Researcher: The binder covers a surface of helices, a short strand and connecting loops on a response regulatory domain-containing protein from Donghicola.

The target sequence is MRVALIEDDDLHAEVVGRWMARESRVVFKRFHSATEFLDSLTSNDSDLPDVVFVDYHLGESTGAEFVTKIRGMTDARSDIGIVLFSGVDIVEFSEILEGLDVDGFLLKDDLSRERLTMVAGLAVQSSHRRQELSELKGR

The starting design, an 83-residue minibinder, is SSEELEELERAVRESAEEARRNVGRVSAERPRRILRELRRAPSPSQRFRIVFLQIRRAKNDAEFYFYQHLFNALLQADRARRQ

This is the structural model for those sequences.
Amino acid sequence: MRVALIEDDDLHAEVVGRWMARESRVVFKRFHSATEFLDSLTSNDSDLPDVVFVDYHLGESTGAEFVTKIRGMTDARSDIGIVLFSGVDIVEFSEILEGLDVDGFLLKDDLSRERLTMVAGLAVQSSHRRQELSELKGR
Amino acid sequence: SSEELEELERAVRESAEEARRNVGRVSAERPRRILRELRRAPSPSQRFRIVFLQIRRAKNDAEFYFYQHLFNALLQADRARRQ
């Protein structure tokens, strides 16, 4: 499973990276920004991450803008699993999620190695279901 | 609508089964209670809020997995309705 992280905080990224390094079936890569991640993407399916974890607050931009950009792509890149990290109020978060095409979320307060791994696996399943539905509709 | 209610029931059942298969059983009361709450919710955002609160309150990994899987199912259902 190929896991990407978009996180500008080096300490948080280091913790996640150390957890992912303990997972023998995970290939992990950290990106400092959505721009860096997007610049690294190719149309080659074998190089795409299975899931990307993205901080909802990316400085002046939001994870919502990132989600919209990925889902607007016309090839396999649009089907990448996306998990939002969030520290926002539960009411604001539920309203933000209405209409977003994500495959999961994880509160920053709820992080653990086990929960991160569970959410990543669930997001990949969700991404595969979305891809299957798209193929049936002839997208 | 009747179709939405059937979809909610299926999502809850599948989530409980997936939790049992992958982590462990949740108390039978949990699927019944969450389904009741979801059926009364007026909007997708209220349904997301309901499940989100349970994820925060999860007592163990089986409950966490159950509610996370259910949340993802609700996200997929919302996306399908928007297309």

What lies on that surface?

Modeller: The target offers hydrophobic side chains such as I90, L97, F105, M118 and L122, bordered by acidic ones such as E98, D101 and D110. The binder meets them mainly with its third and fourth helices. Every structure and binding outcome here is a computed prediction, with no assay behind it. Each step alters the best design so far, called the parent.

Researcher: The first step is F52→Y. In the binder's third helix, F52 lies against the target's I90, F93, F105 and L107. What happens?

Modeller: It is predicted to be advantageous, and becomes the parent. Y52 keeps most of those contacts, trades F93 for L106, and hydrogen bonds to the target's D110 and L107 backbone. The ring probably preserves the packing while its hydroxyl satisfies polar groups at the patch's edge.

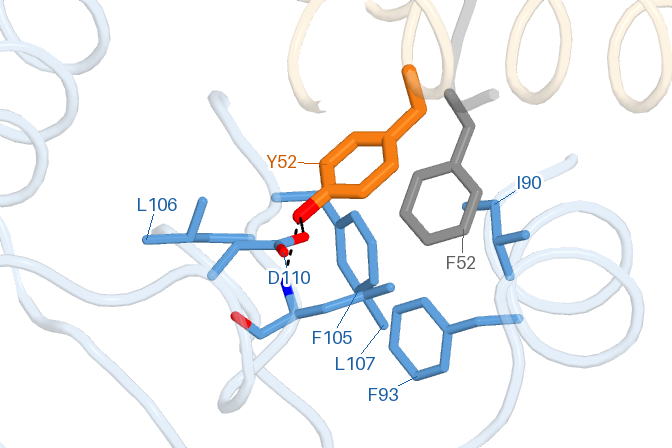
F52→Y beside I90, F105, L107 and D110, with the old side chain gray, the new one orange and target residues blue. Dashes in these pictures mark polar contacts in a single prediction; the text counts only contacts that most of the models share.

Researcher: What about A58→Y/D61→Y/R82→T? The binder's loop residue A58 grazes the target's R115. In the fourth helix, D61 touches M118, while R82 meets G99 and forms a salt bridge with E98.

Modeller: This comes out far behind in the prediction. Y58 finds no lasting partner, Y61 still touches M118, and T82 retains only G99. Losing the salt bridge may matter, but the three changes cannot be separated.

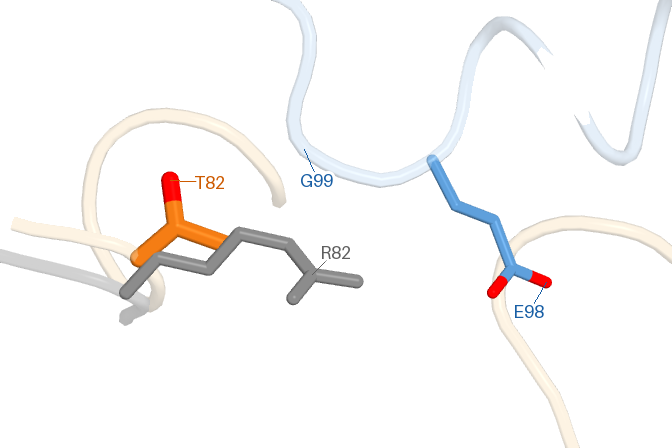
R82→T with the target's E98 and G99.

Researcher: Next is F48→M/Y52→V/R82→H. The binder's F48, in the third helix, rests against the target's S94, L97 and E98, and Y52 and R82 sit as described.

Modeller: That combination is expected to hurt. M48 reaches only E98, V52 keeps I90 and F105 but makes no hydrogen bonds, and H82 leaves the target. Smaller side chains plausibly leave this surface less well covered.

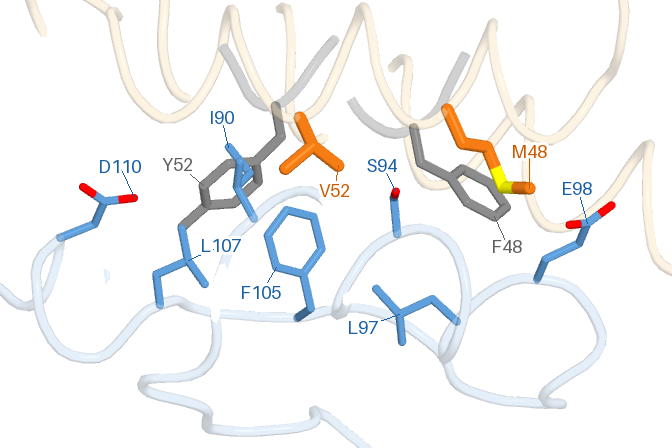
Y52→V and F48→M near the target's I90, L97, E98 and F105.

Researcher: And R49→M/Y52→M/Q76→G? Besides replacing the tyrosine, this removes the binder's R49, which touches the target's V91 and hydrogen bonds to S94, and Q76, which hydrogen bonds to S126 from the fourth helix.

Modeller: It is predicted to be tolerated, with no gain, so the parent stays. M49 meets I90 and V91, M52 spreads over I90, F93, S94, L97 and F105, and G76 makes no stable contact. Added hydrophobic packing may offset the missing hydrogen bonds.

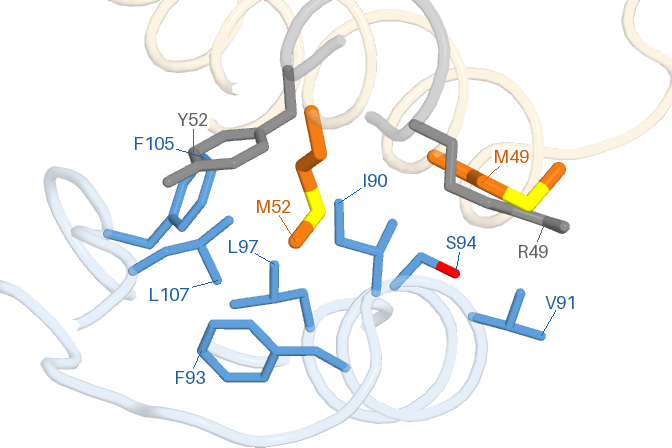
Y52→M and R49→M among the target's I90, V91, F93, L97 and F105.

Researcher: How does F48→V/L75→F/R82→P fare? F48 and R82 both contact the target's E98, and L75, in the binder's fourth helix, nestles against L97, V102 and G104.

Modeller: It underperforms in silico, and the binder shifts position. V48 keeps only E98, while F75 and P82 have no settled contacts. Valine may be too short and phenylalanine too bulky, and proline can disrupt a helix, but none is tested alone.

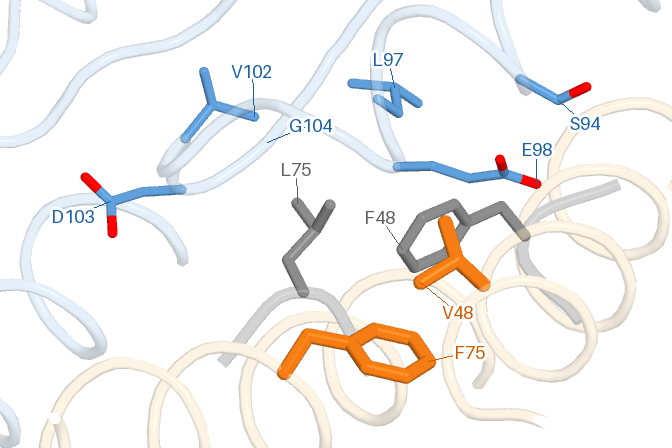
F48→V and L75→F with the target's L97, E98, V102 and G104.

Researcher: Consider R56→Q. This arginine in the binder's third helix forms a salt bridge with the target's D110.

Modeller: The design is about as likely to bind as the parent, by the model, and is not kept. Q56 hydrogen bonds to D110, so a neutral polar partner seems sufficient here.

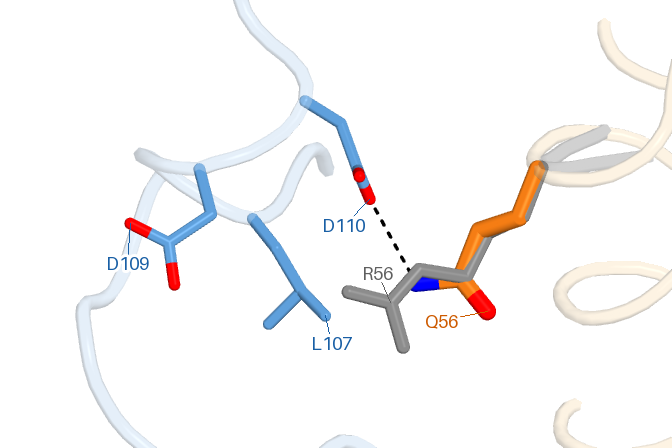
R56→Q beside the target's L107, D109 and D110.

Researcher: What does S43→R do? S43 sits in a binder loop and only brushes the target's E98.

Modeller: It comes out level in the prediction, leaving the parent in place. R43 forms salt bridges with E95 and E98, but exposed charges already interact well with water, which may explain the lack of benefit.

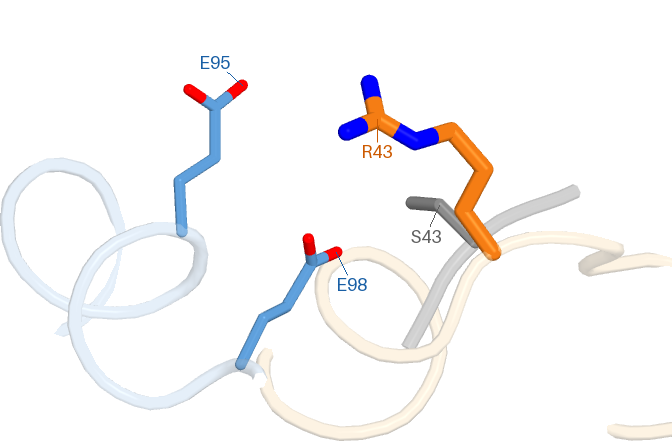
S43→R with the target's E95 and E98.

Researcher: Then there is F71→A. From the binder's fourth helix, F71 presses against the target's L97 and F105.

Modeller: The change is predicted to be tolerated, though it is not carried forward. A71 still touches F105, while the binder's F48 gains F105 and Y52 gains F93 and S94. These neighbouring rings may compensate for the missing one.

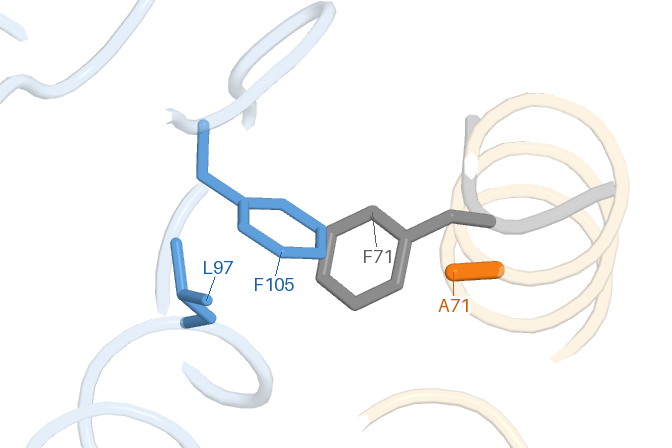
F71→A next to the target's L97 and F105.

Researcher: And E18→M? E18 is in the binder's first helix, with just a glancing contact to the target's Q125.

Modeller: This design is less likely to bind, by the model. M18 is just as marginal, while the binder's Y52 loses packing against L106 and D110, and F48 loses S94. The local contacts do not explain the result.

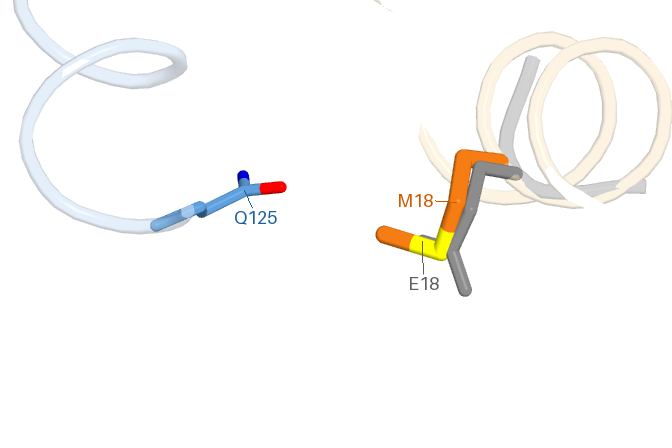
E18→M near the target's Q125.

Researcher: What follows from L53→R/D61→S/D78→N? The binder's L53, in the third helix, has no persistent target contact in this parent. D61 touches the target's M118, and D78, in the fourth helix, hydrogen bonds to the G99 backbone.

Modeller: The set outperforms the parent in silico and replaces it. S61 hydrogen bonds to E114, and N78 touches E98 and bonds to its backbone. R53 makes no stable contact, though the nearby R56 gains a salt bridge with the target's D89. Removing two negative charges and adding a positive one probably suits this acidic surface, but no single change can claim the credit.

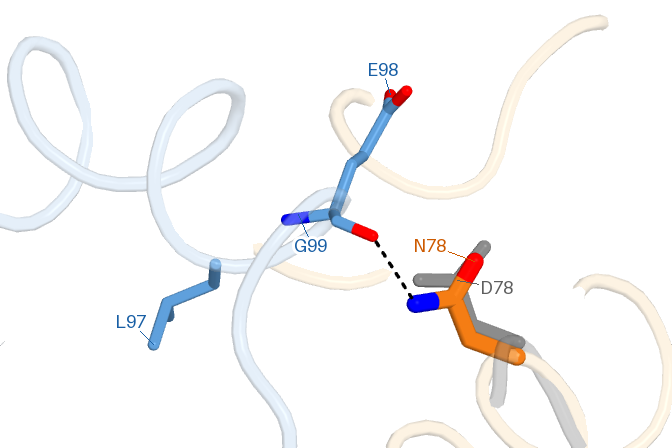
D78→N beside the target's L97, E98 and G99.

Researcher: Now take S61→K/Q76→K/R82→Y. The binder's S61 bonds to the target's E114, Q76 skims S126, R129, R130 and L133, and R82 now bonds to the E98 and G99 backbone.

Modeller: It is predicted to be damaging. K61 forms a salt bridge with E114, and Y82 bonds to the backbone from E98 to L100, but K76 lands near the target's R129. Repulsion there could outweigh the new bonds.

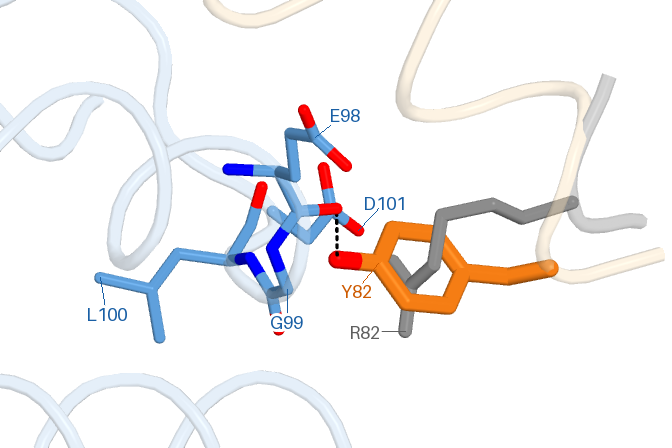
R82→Y with the target's E98, G99, L100 and D101.

Researcher: How about E18→F/P44→V/R56→Q? The binder's E18 is still marginal, P44 in the third helix touches the target's E98, and R56 contacts L107 and pairs with D89 and D110.

Modeller: This comes out behind in the prediction. F18 reaches M118 and L122, and V44 keeps E98, but Q56 hardly meets its former partners and the binder's S45 loses its bonds to E98. R56→Q was neutral in an earlier parent, so either the arginine matters more now or the other changes are responsible.

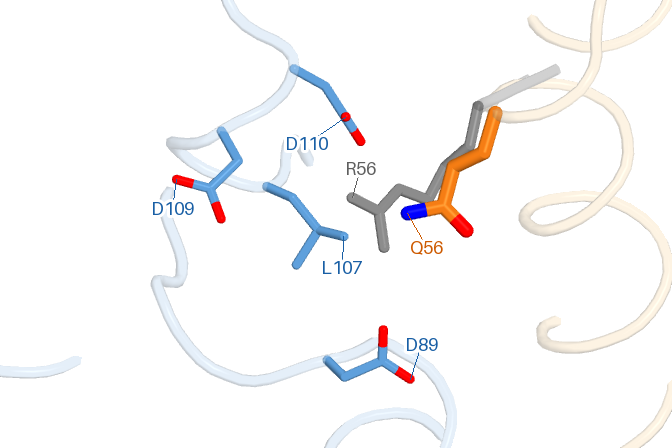
R56→Q near the target's D89, L107 and D110.

Researcher: What of Q68→R/N72→A/L75→K, all in the binder's fourth helix? Q68 lies against the target's V119 and L122, N72 lightly contacts D103, S126 and their surroundings, and L75 covers V102 and G104.

Modeller: These are expected to hurt badly. R68 only grazes D103 and G104, A72 loses touch, and K75 turns to E98 and the backbone of L97 and L100. Long charged side chains probably suit these largely nonpolar sites poorly.

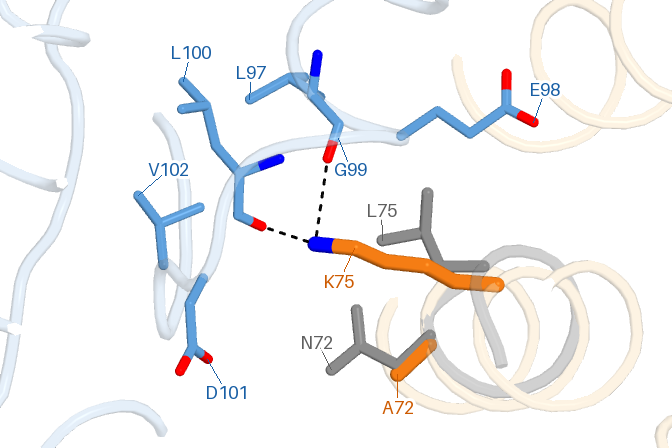
L75→K and N72→A along the target's L97 to V102, with the old binder overlaid on the new pose.

Researcher: Next comes Q76→E, at the binder position loosely touching the target's S126, R129 and R130.

Modeller: It is expected to make little difference, and the parent stands. E76 hydrogen bonds to S126 and forms a salt bridge with R129. The charges match, but such bonds at the rim apparently add little.

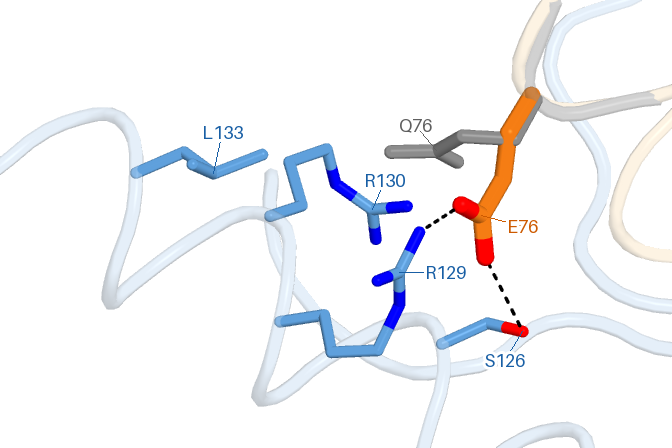
Q76→E with the target's S126, R129, R130 and L133.

Researcher: And S61→I/F64→Y/Y65→K, in the binder's fourth helix? S61 bonds to the target's E114, F64 sits against R115, M118 and V119, and Y65 covers M118 and L122.

Modeller: That design is far less likely to bind, by the model, and its pose moves. Y64 bonds to the F105 backbone and contacts M118, V119 and L122, while I61 and K65 both meet L122. Trading a ring for a charge and adding a hydroxyl may upset the fit on this hydrophobic helix face.

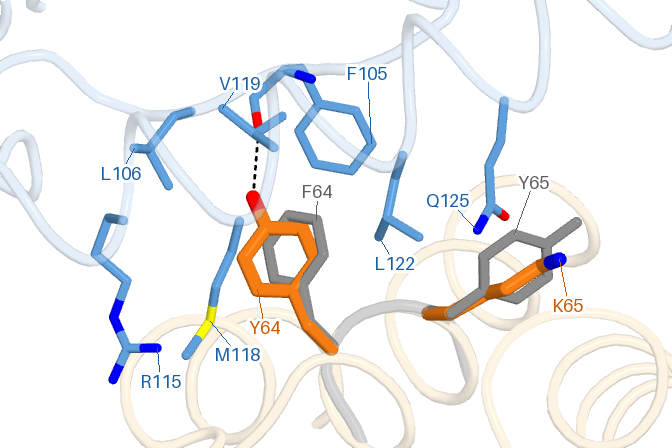
F64→Y and Y65→K near the target's F105, M118, V119 and L122, with the old binder overlaid on the new pose.

Researcher: What happens with P44→A, where the binder's proline touches the target's E98?

Modeller: It matches the parent in silico and is not adopted. A44 keeps the contact, and the binder's S45 moves a hydrogen bond from E98 to S94. The proline ring seems dispensable.

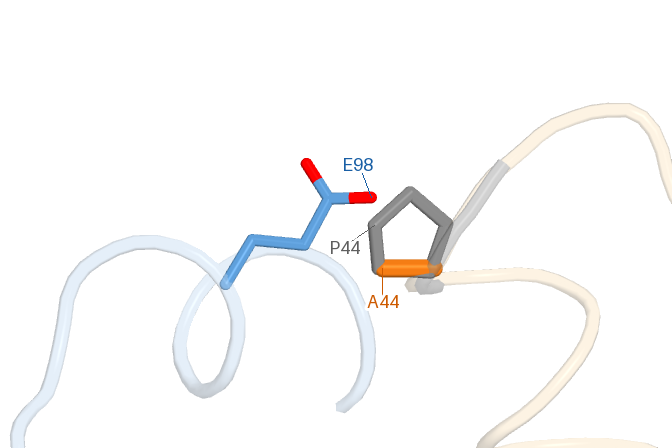
P44→A beside the target's E98.

Researcher: Consider V23→F/S45→N/F71→Y. The binder's V23, in the first helix, touches the target's M118. S45, in the third, fits against S94 and E95 and bonds to E98, while F71 currently meets I90 and F105.

Modeller: The combination is predicted to be severely damaging. F23 keeps M118 and Y71 meets L97 and F105, but N45 retains only E98, without the hydrogen bonds. Crowding is plausible, since all three side chains grow, though the culprit is uncertain.

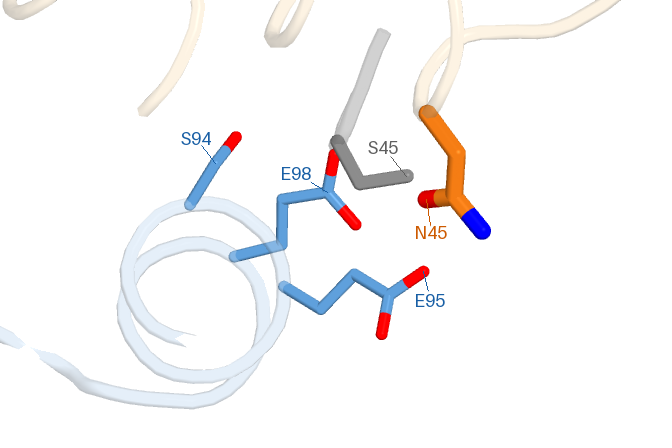
S45→N with the target's S94, E95 and E98.

Researcher: What about R49→V/I50→A/Q68→A? The binder's R49 touches the target's V91 and bonds to S94, its neighbour I50 has no regular target contact, and Q68 lies against V119 and L122.

Modeller: This comes out ahead in the prediction and becomes the parent. V49 sits against I90 and V91, A50 stays clear of the target, and A68 just brushes L122. The binder's N72 gains a bond to S126, and L75 reaches D103. Valine may suit the nonpolar patch, and alanine may let the fourth helix settle, but their contributions are not isolated.

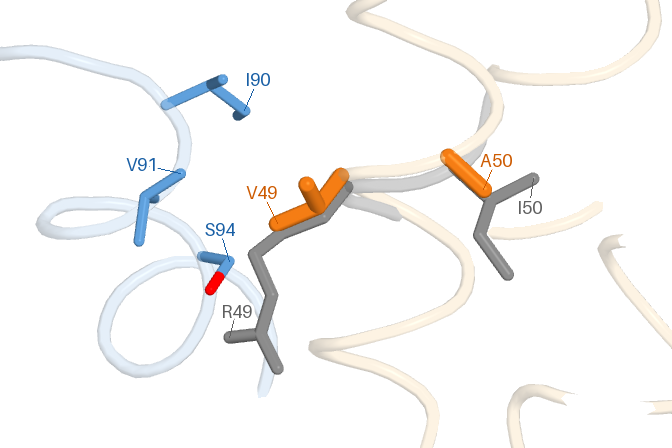
R49→V and I50→A near the target's I90, V91 and S94.

Researcher: And S61→N/Y65→F/H69→R? The binder's S61 bonds to the target's E114, Y65 covers M118 and L122, and H69, a turn further along, touches L122.

Modeller: These are predicted to be tolerated without improving on the parent, which stays. N61 meets M118, F65 keeps the tyrosine's contacts, and R69 still touches L122. The ring at 65 appears to serve without its hydroxyl.

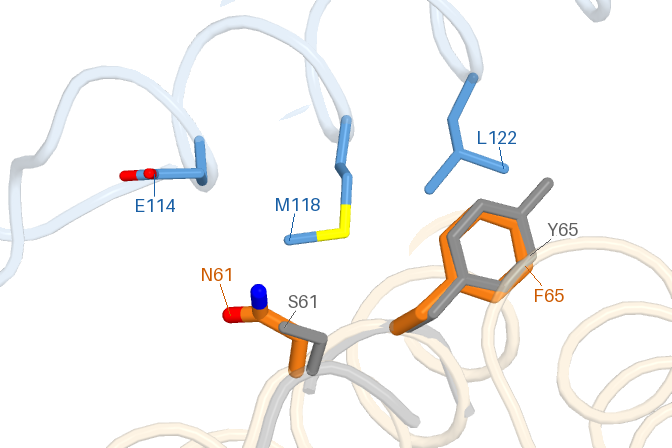
Y65→F and S61→N with the target's E114, M118 and L122.

Researcher: Which design is best overall?

Modeller: The one carrying R49→V/I50→A/F52→Y/L53→R/D61→S/Q68→A/D78→N. It comes out far ahead of the start in the prediction, with a confidently modelled interface.

Its sequence is SSEELEELERAVRESAEEARRNVGRVSAERPRRILRELRRAPSPSQRFVAVYRQIRRAKNSAEFYFYAHLFNALLQANRARRQ

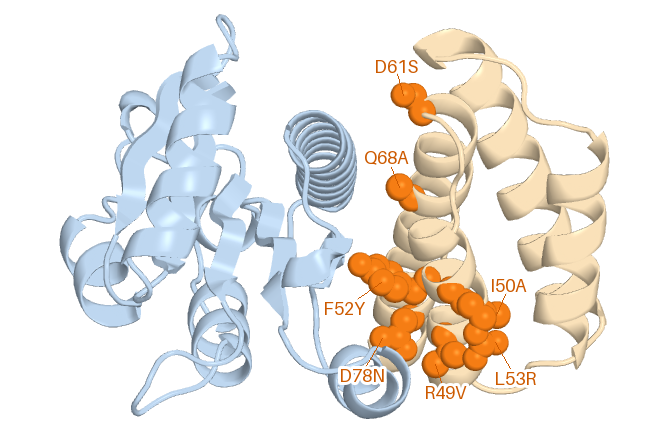
The final complex, with the target pale blue, the binder pale orange and side chains that differ from the start as orange spheres.

Researcher: So what does this target want from a binder?

Modeller: The predictions favor hydrophobic coverage with well-placed polar groups at its edges. The clearest single preference is tyrosine over phenylalanine at binder position 52, covering the target's I90 and F105 while bonding to D110 and the L107 backbone.

The remaining preferences come mostly from combined changes and are less certain. In the binder's third helix, they are a small serine at 45, an aromatic at 48 over L97 and E98, a nonpolar residue at 49, and a hydrogen bond donor at 56 for D110. In the fourth, they are rings at 64 and 65 over the target's M118, V119 and L122, alanine at 68, and leucine at 75 against V102. Neutral polar residues at 61 and 78 suit the target's E114 and E98, and every set replacing the binder's R82 falls behind.

The predictions argue against positive charges at binder positions 65, 68 and 75, lysine at 76 beside the target's R129, and hydrophobic replacements for the binder's E18. Extra salt bridges at the rim, from 43 or 76, bring no predicted gain.